# Fitting a nanobody to a DUF3303 surface

How can a nanobody cover a patch of greasy side chains when acidic residues lie right beside it? It must bury the first without stranding the charges of the second. That is the problem posed by this site on a DUF3303 domain-containing protein from Chloroflexota, where helices lie next to an exposed strand.

Target sequence: MLFHVTTQHSWETCRGRMREGLDPHSQPPSEMYRWVEGNNDVKVLCAWEHPSAQRYYAIVEADEYESVVELFNPRMRLMWVGDIDILPVDDIVSRRKDSGDWGQ

Starting nanobody: QVQLQESGGGLVQPGGSLTLSCAASGYTDSIKAMGWFRQAPGKENEGVAAIFTFSGSTTYADSVKGRFTISRDNAKDTVYLRMNSLKPEDTAIYYCASLVEIDRPYRLSTYWGQGTQVTVSS

The two are predicted to dock like this:
């Protein structure tokens, strides 16, 4: 199954002591973007960052939604200080091409 | 809403042990994971440990592996952080956090406790 993942820094979930000084770009280099490597259960197909908006976007492949949730562990504290949307999606580009309708 | 209450912080000597607890209340059926974060003065916030509701799997920061153990009491919606072989570097405010599904399909947000101080000093 394909999942569209969006993470967003949220003022409501970052309020209080944990919010001050916490910046996604202040992570040690060894932890920066480590989640894009995936794991045995989740393949990260593509991922993007919007630096000024503190947002990440990804397409991942996994058999279960819960496996995608587990990708965001505490070592990736950025992902736990905001909102995470995980939505099952279909690849409509491939569907358009596979149907033979592309360019028609 | 989910509300988190930490307890068990305090002063302990190097090499000592301490157990933190975090009780969750409110709409706890939507909790997907619970974990611990810590922040020392002048340092970055660090994830320490987490336990996932559906798999029961655990994860740890490299700095605490082998010394800390996270566990959950399913009957009480309570997680524990057993901390052994404590070092001065473990001195921090420890925060409980929960990853909660708040909308369908599958929106997750983090709720935080107020923190509990752990001090490791002679």

Numbering runs sequentially along each chain rather than following an antibody scheme. All structures here are computed, and each outcome is inferred from the predicted interface, not measured. Every trial alters the incumbent, the best design so far, and substitutions always refer to the nanobody.

## The CDR3 loop

Trial 1. What happens when P105W puts a large aromatic side chain into CDR3?

Result: The modelled interface is about as good as before. The binder's Pro105 rests against the target's Leu87, whereas tryptophan only grazes Ile86 and Leu87. The extra surface apparently finds little to cover, and proline stays.

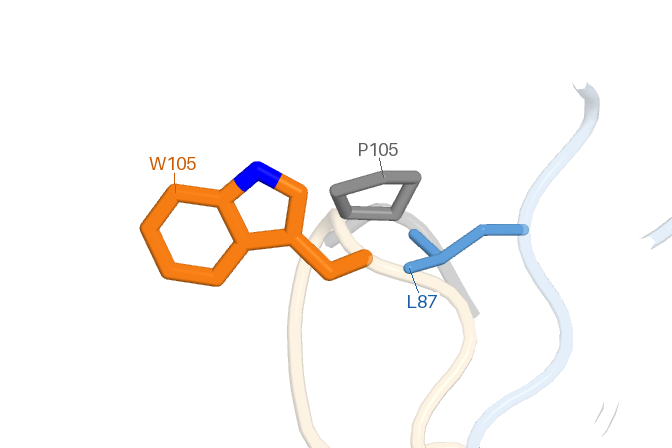
P105W beside the target's Leu87, with the old side chain gray, the new one orange and target residues blue. Here and below, any dashes link polar atoms that lie close in one sampled model; the description keeps to bonds found in a majority of the models.

Trial 2. How does the design respond to L99P, near the start of CDR3?

Result: It outperforms the incumbent in silico by a wide margin and replaces it. Leu99 contacts the target's Trp80, while proline reaches both Met79 and Trp80. The binder's Leu108 also gains contact with Met79, and its Thr110 hydrogen-bonds to that residue's backbone. Proline restricts backbone rotation, so it may hold the loop in a shape that suits this hydrophobic patch.

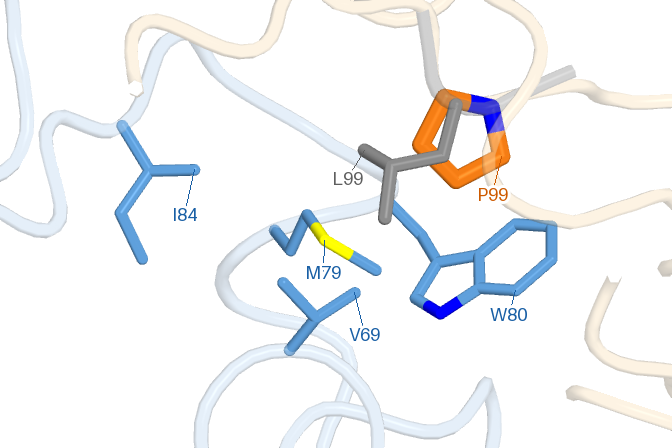
L99P with the target's Val69, Met79, Trp80 and Ile84.

## CDR2 and the surroundings of Trp80

Trial 3. What does F54D do in CDR2?

Result: The modelled interface deteriorates sharply, and Phe54 stays. Its ring lies against the target's Glu66, but with aspartate the complex has no reliable predicted arrangement. A likely reason is that the substitution removes a packing surface and brings negative charge close to the target's Glu64, Glu66 and Glu70.

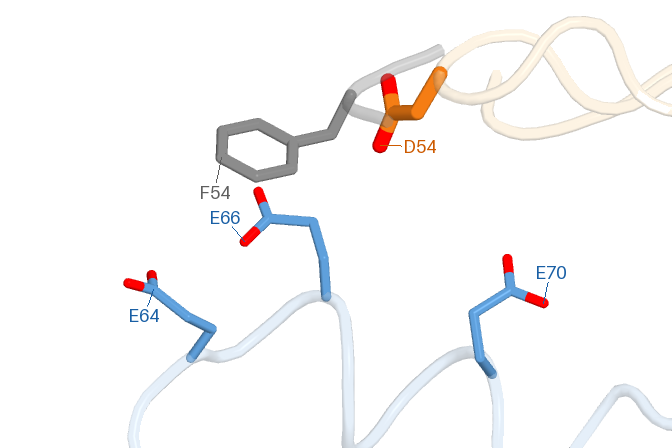
F54D near the target's Glu64, Glu66 and Glu70.

Trial 4. What follows from F52V, which exchanges a CDR2 ring for a short, branched side chain?

Result: This variant is far inferior by the score and is dropped. Phe52 lies across the target's Glu70 and Asn73, while valine reaches only Glu70. The binder's Phe54 picks up contacts with Val69 and Glu70, evidently without compensating. Hydrophobic character alone seems insufficient without the ring's reach.

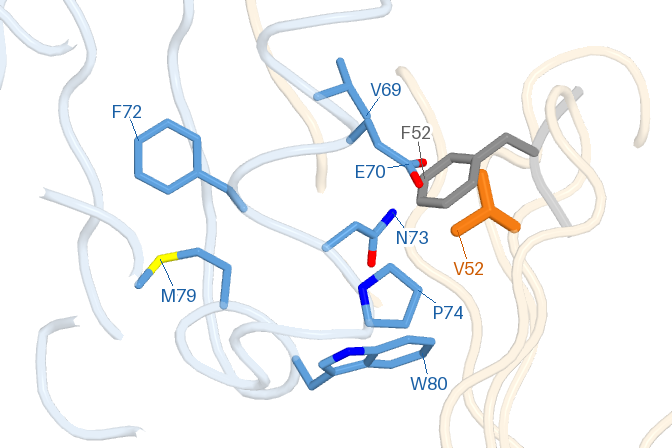
F52V among target residues including Val69, Glu70 and Asn73.

Trial 5. What is the effect of A97Q at the base of CDR3?

Result: The substitution is expected to reduce affinity greatly, so alanine remains. Ala97 sits against the target's Trp80, and glutamine leaves the placement of the nanobody uncertain. A longer, polar side chain probably crowds the space that the tryptophan ring occupies.

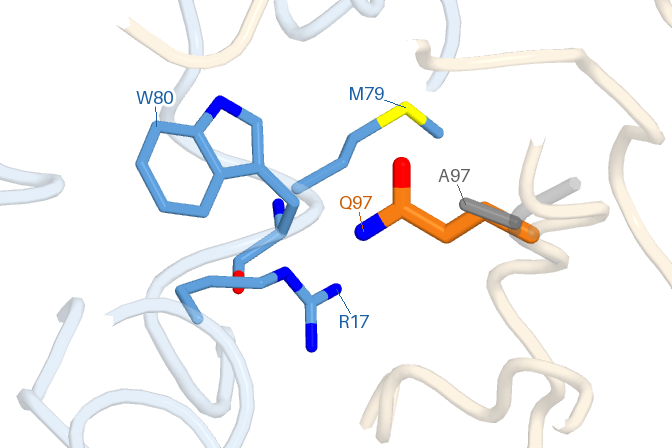
A97Q with the target's Arg17, Met79 and Trp80.

## The strand edge and neighbouring contacts

Trial 6. How do S30R, F54Y, P99L and Y106F fare together?

Result: The combination underperforms in silico and is set aside. Binder position 30 makes no lasting contact with either side chain. Tyr54 keeps the contact with the target's Glu66 and adds a hydrogen bond to Glu64. Phe106 preserves the backbone pairing with the target's Ile86, but trades contact with Tyr65 for Leu87.

Restoring Leu99 removes the Met79 contacts gained in trial 2. That reversal is a plausible cause, although this trial cannot separate it from the other substitutions.

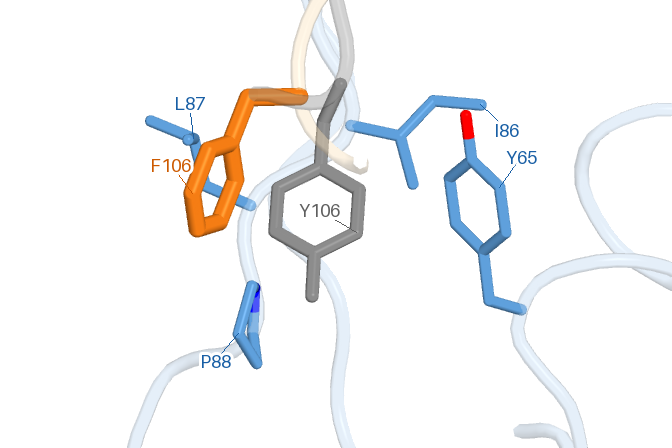
Y106F with the target's Tyr65, Ile86, Leu87 and Pro88.

Trial 7. What comes of R107H in CDR3?

Result: The modelled interface improves, and this design becomes the incumbent. Arg107 forms a salt bridge with the target's Asp85. Histidine hydrogen-bonds to Asp85 instead and lies against Asp83 too, while the binder's Arg104 takes over the salt bridge. Sharing the acidic strand between these side chains may be the advantage, even though the binder's Leu108 loses touch with Met79.

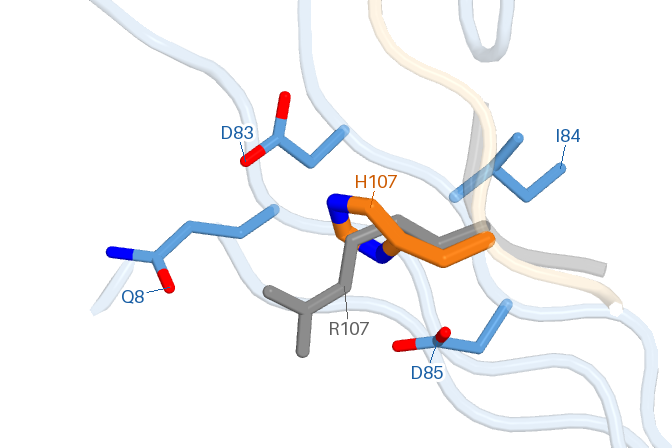
R107H beside the target's Asp83, Ile84 and Asp85.

Trial 8. Where do F52L, T59I, R104F and Y106I take the design?

Result: It is much inferior by the score, and the incumbent stands. No dependable complex emerges, so only the original contacts can be described. The binder's Phe52 and Thr59 meet the target's Glu70 and Asn73 respectively, Arg104 pairs with Asp85, and Tyr106 covers Tyr65, Leu87 and Pro88. Losing the aromatic rings or the charge pair could each be costly.

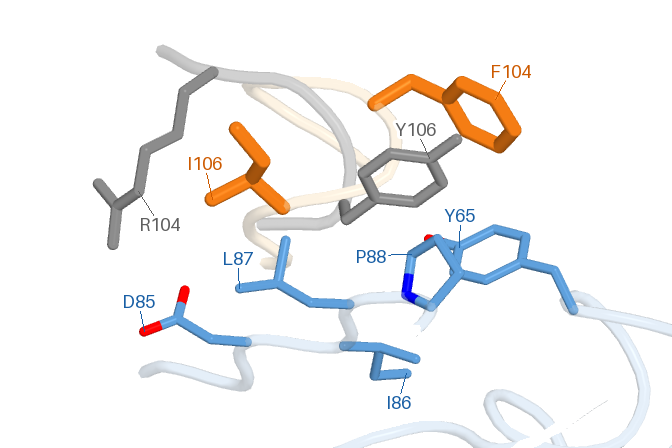
Y106I and R104F with the target's Tyr65, Asp85, Ile86, Leu87 and Pro88.

## The polar rim

Trial 9. What happens with K32H, M34I, T59Y and I102T, spread across the CDRs?

Result: The set is expected to enhance affinity, and all of it is carried forward. Lys32 only brushes the target's Val69, whereas histidine hydrogen-bonds to Glu66. Tyr59 extends threonine's contact with the target's Asn73 to Pro74 and Arg75. Binder position 34 remains marginal to Trp80, and position 102 still has no stable partner.

The binder's Thr110 also gains a backbone hydrogen bond with Gly82, while His107 loses its bond to Asp85. The histidine at 32 and the broader side chain at 59 are plausible contributors, but neither is tested alone.

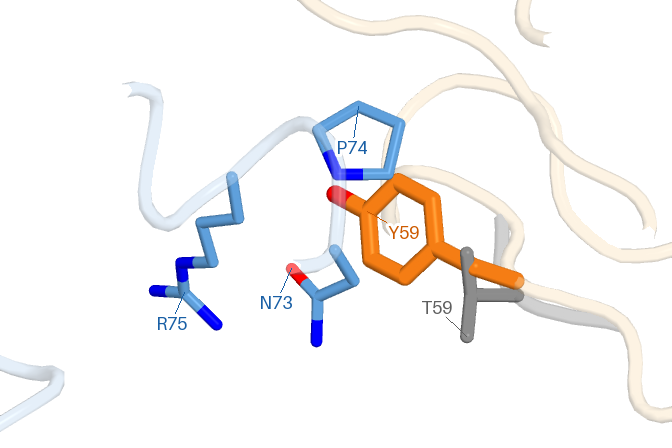
T59Y against the target's Asn73, Pro74 and Arg75.

Trial 10. What does adding a positive charge to CDR2 with S57K do?

Result: The variant performs about equally in silico, so the incumbent is unchanged. Ser57 hydrogen-bonds to the target's Glu70, which lysine hardly reaches. General attraction to the acidic surface may offset the lost bond, or that bond may matter little.

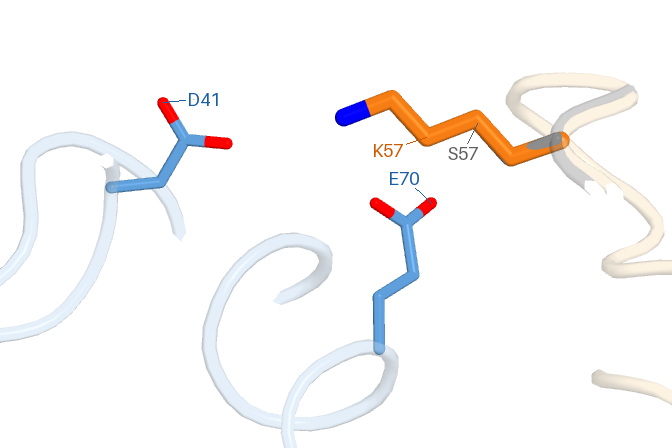
S57K with the target's Asp41 and Glu70.

Trial 11. How does S57K fare in the company of D29G, T53S and S109R?

Result: This design is superior by the score and takes over as incumbent. Binder positions 29 and 53 have no persistent target contact before or after, and Lys57 only skims the target's Asp41 and Glu70. Arg109 replaces serine's hydrogen bond to the target's Asp83 with a salt bridge and also lies against Thr13. The binder's His107 now hydrogen-bonds to Asp83 as well. Better pairing with this aspartate is a reasonable explanation, though the gain belongs to the whole set.

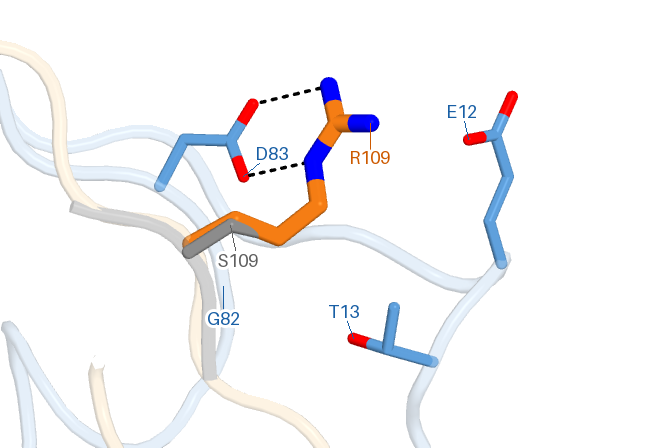
S109R with the target's Glu12, Thr13, Gly82 and Asp83.

## The hydrophobic patch and adjoining helix

Trial 12. What follows when CDR3 receives S98L, P99W, Y106V and Y111N?

Result: Predicted affinity falls steeply, and none is retained. In the incumbent, Ser98 is at the fringe of the target's Trp80, Pro99 meets Met79 and Trp80, Tyr106 lies on Tyr65, Leu87 and Pro88, and Tyr111 touches Thr13. The variant cannot be placed with confidence. Adding bulk near Trp80 while removing aromatic surface elsewhere may spoil the loop's fit.

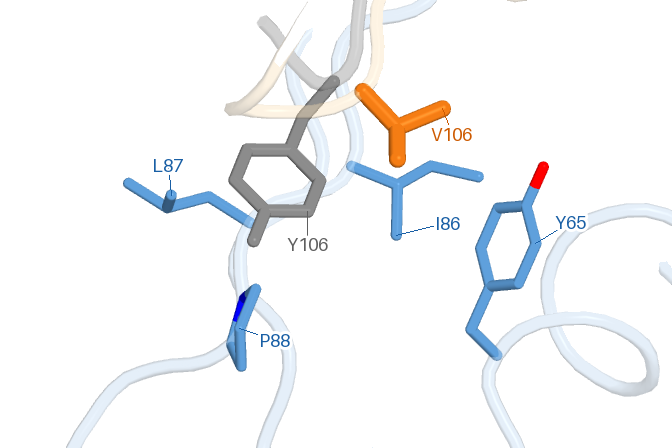
Y106V with the target's Tyr65, Ile86, Leu87 and Pro88.

Trial 13. What difference does I34W make in CDR1?

Result: The modelled interface holds about level, and Ile34 stays. Both side chains have only glancing contact with the target's Trp80, suggesting that the added bulk lies away from the interface. A salt bridge appears between the binder's Lys57 and the target's Asp41, without evident benefit.

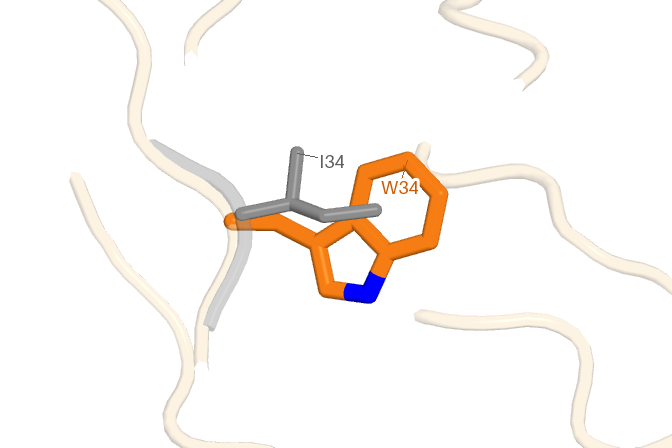
I34W, with no target residue near enough to be drawn.

Trial 14. How does P99W behave on its own?

Result: It underperforms in silico, so proline is kept. Tryptophan reaches the target's Val69 and Phe72 and still touches Trp80, but gives up Met79. The binder's Ala33 and Ala50 also lose contact with Trp80, and new salt bridges from Lys57 do not rescue the design. The large ring may disturb the seating of Trp80. Like leucine here, it lacks proline's backbone constraint and its contact with Met79.

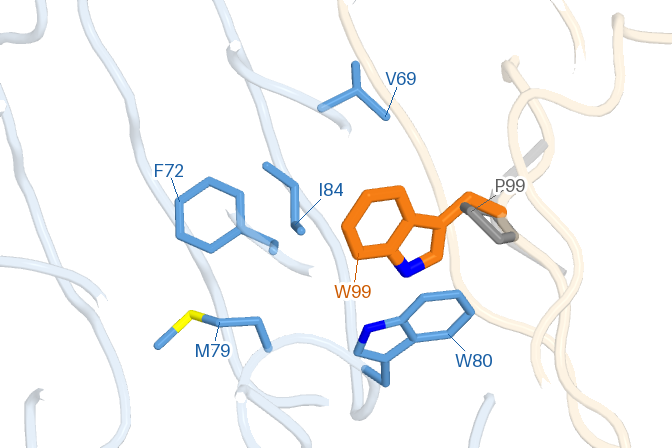
P99W among the target's Val69, Phe72, Met79, Trp80 and Ile84.

Trial 15. What happens when F52G removes a CDR2 side chain?

Result: A large reduction in affinity is predicted, and Phe52 remains. Its ring covers the target's Val69, Glu70 and Asn73, while glycine scarcely meets Glu70. The binder's His32 gains contact with Val69 but seems a poor replacement. As with valine, a smaller residue appears to leave this helix inadequately covered.

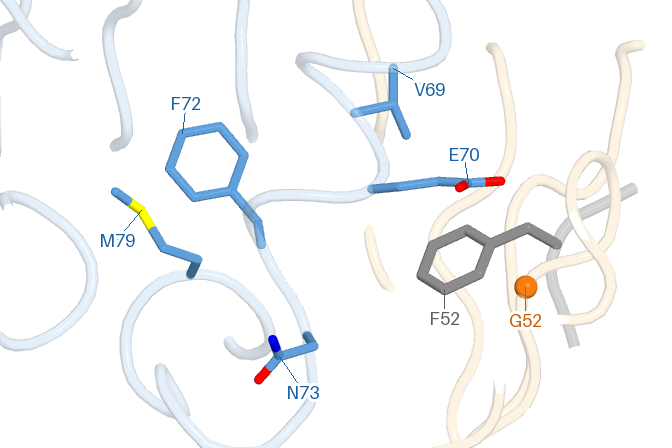
F52G with target residues including Val69, Glu70 and Asn73.

Trial 16. What do G35F, F54W, P105V and L108F do together?

Result: The modelled interface deteriorates greatly, and the incumbent stays. Phe35 presses on the target's Trp80, which glycine only borders. Trp54 extends beyond Glu66 to Val69 and Glu70, hydrogen-bonding to the latter, while Val105 loses proline's faint contact with Asp85. Phe108 keeps the backbone bond to the target's Ile84, but its packing moves from Val69 and Ile84 to Tyr65 and Val69.

The nanobody shifts as a whole, separating its Ala33 from Trp80 and its Phe37 from Leu22 and Pro74. The combined bulk probably displaces it, so the new contacts come at the expense of established ones.

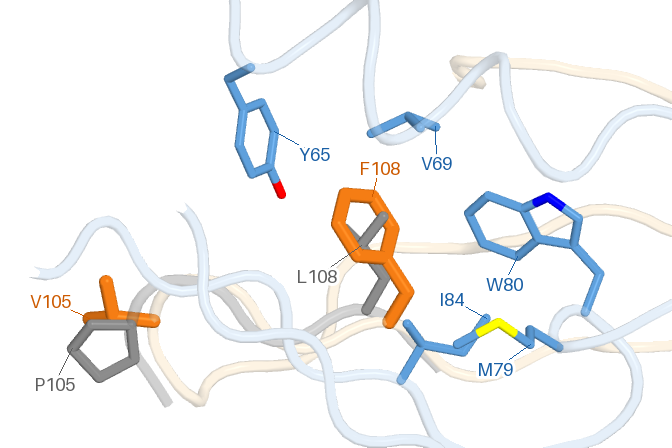
L108F and P105V with the target's Tyr65, Val69, Met79, Trp80 and Ile84.

Trial 17. What does the extra methyl group of S98T do in CDR3?

Result: Predicted affinity is essentially unchanged, and serine is kept. Both residues make only slight contact with the target's Trp80, so the methyl group seems to have little to act on.

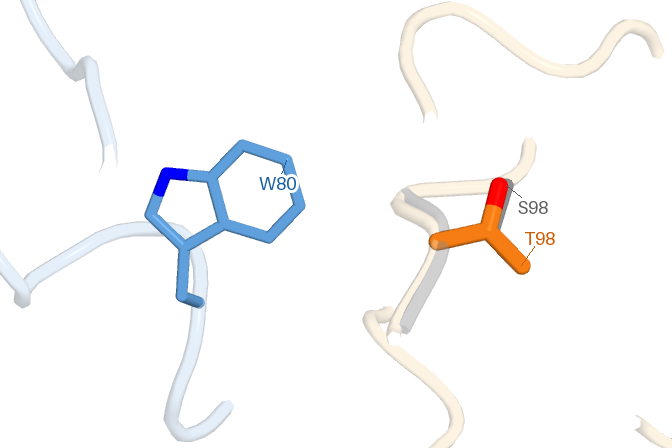
S98T near the target's Trp80.

## The whole interface

The best design is the one from trial 11. It carries D29G, K32H, M34I, T53S, S57K, T59Y, L99P, I102T, R107H and S109R. Its interface is predicted with confidence, and it far outperforms the starting nanobody in silico.

Final nanobody: QVQLQESGGGLVQPGGSLTLSCAASGYTGSIHAIGWFRQAPGKENEGVAAIFSFSGKTYYADSVKGRFTISRDNAKDTVYLRMNSLKPEDTAIYYCASPVETDRPYHLRTYWGQGTQVTVSS

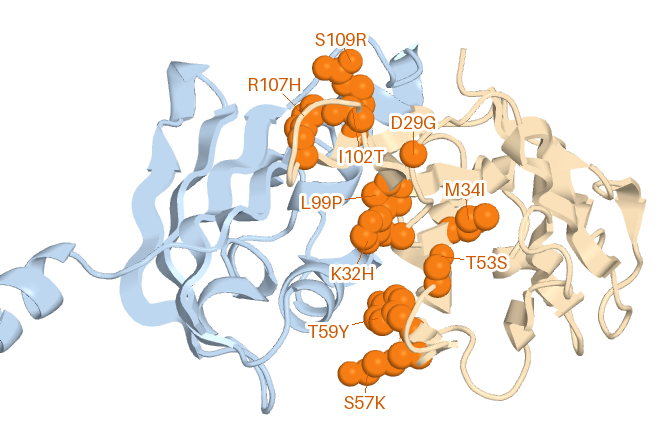
The final complex, with the target pale blue, the binder pale orange and side chains that differ from the start shown as orange spheres.

What does this target want from a binder? Around its Met79 and Trp80, the predictions favor compact side chains: alanine at binder position 97 and proline at 99, alongside Ala33 and Ala50. The framework's Phe37 and Trp112 complete this enclosure and reach the target's Met18 and Leu22.

Along the helix from Glu66 to Val69 and Glu70, the predictions favor phenylalanine at binder positions 52 and 54. Tyr59 extends the coverage to Pro74 and Arg75, though its support comes from a combined trial.

At the strand edge, the favored design pairs the backbones of its Tyr106 and Leu108 with the target's Ile86 and Ile84. His107 is supported on its own, and Arg104 and Arg109 supply positive partners for the target's Asp85 and Asp83.

The predictions disfavor shrinking binder residue 52, placing an acid at 54, and crowding Trp80 from 97 or 99. Extra bulk at peripheral positions such as 34 and 105 offers no predicted gain.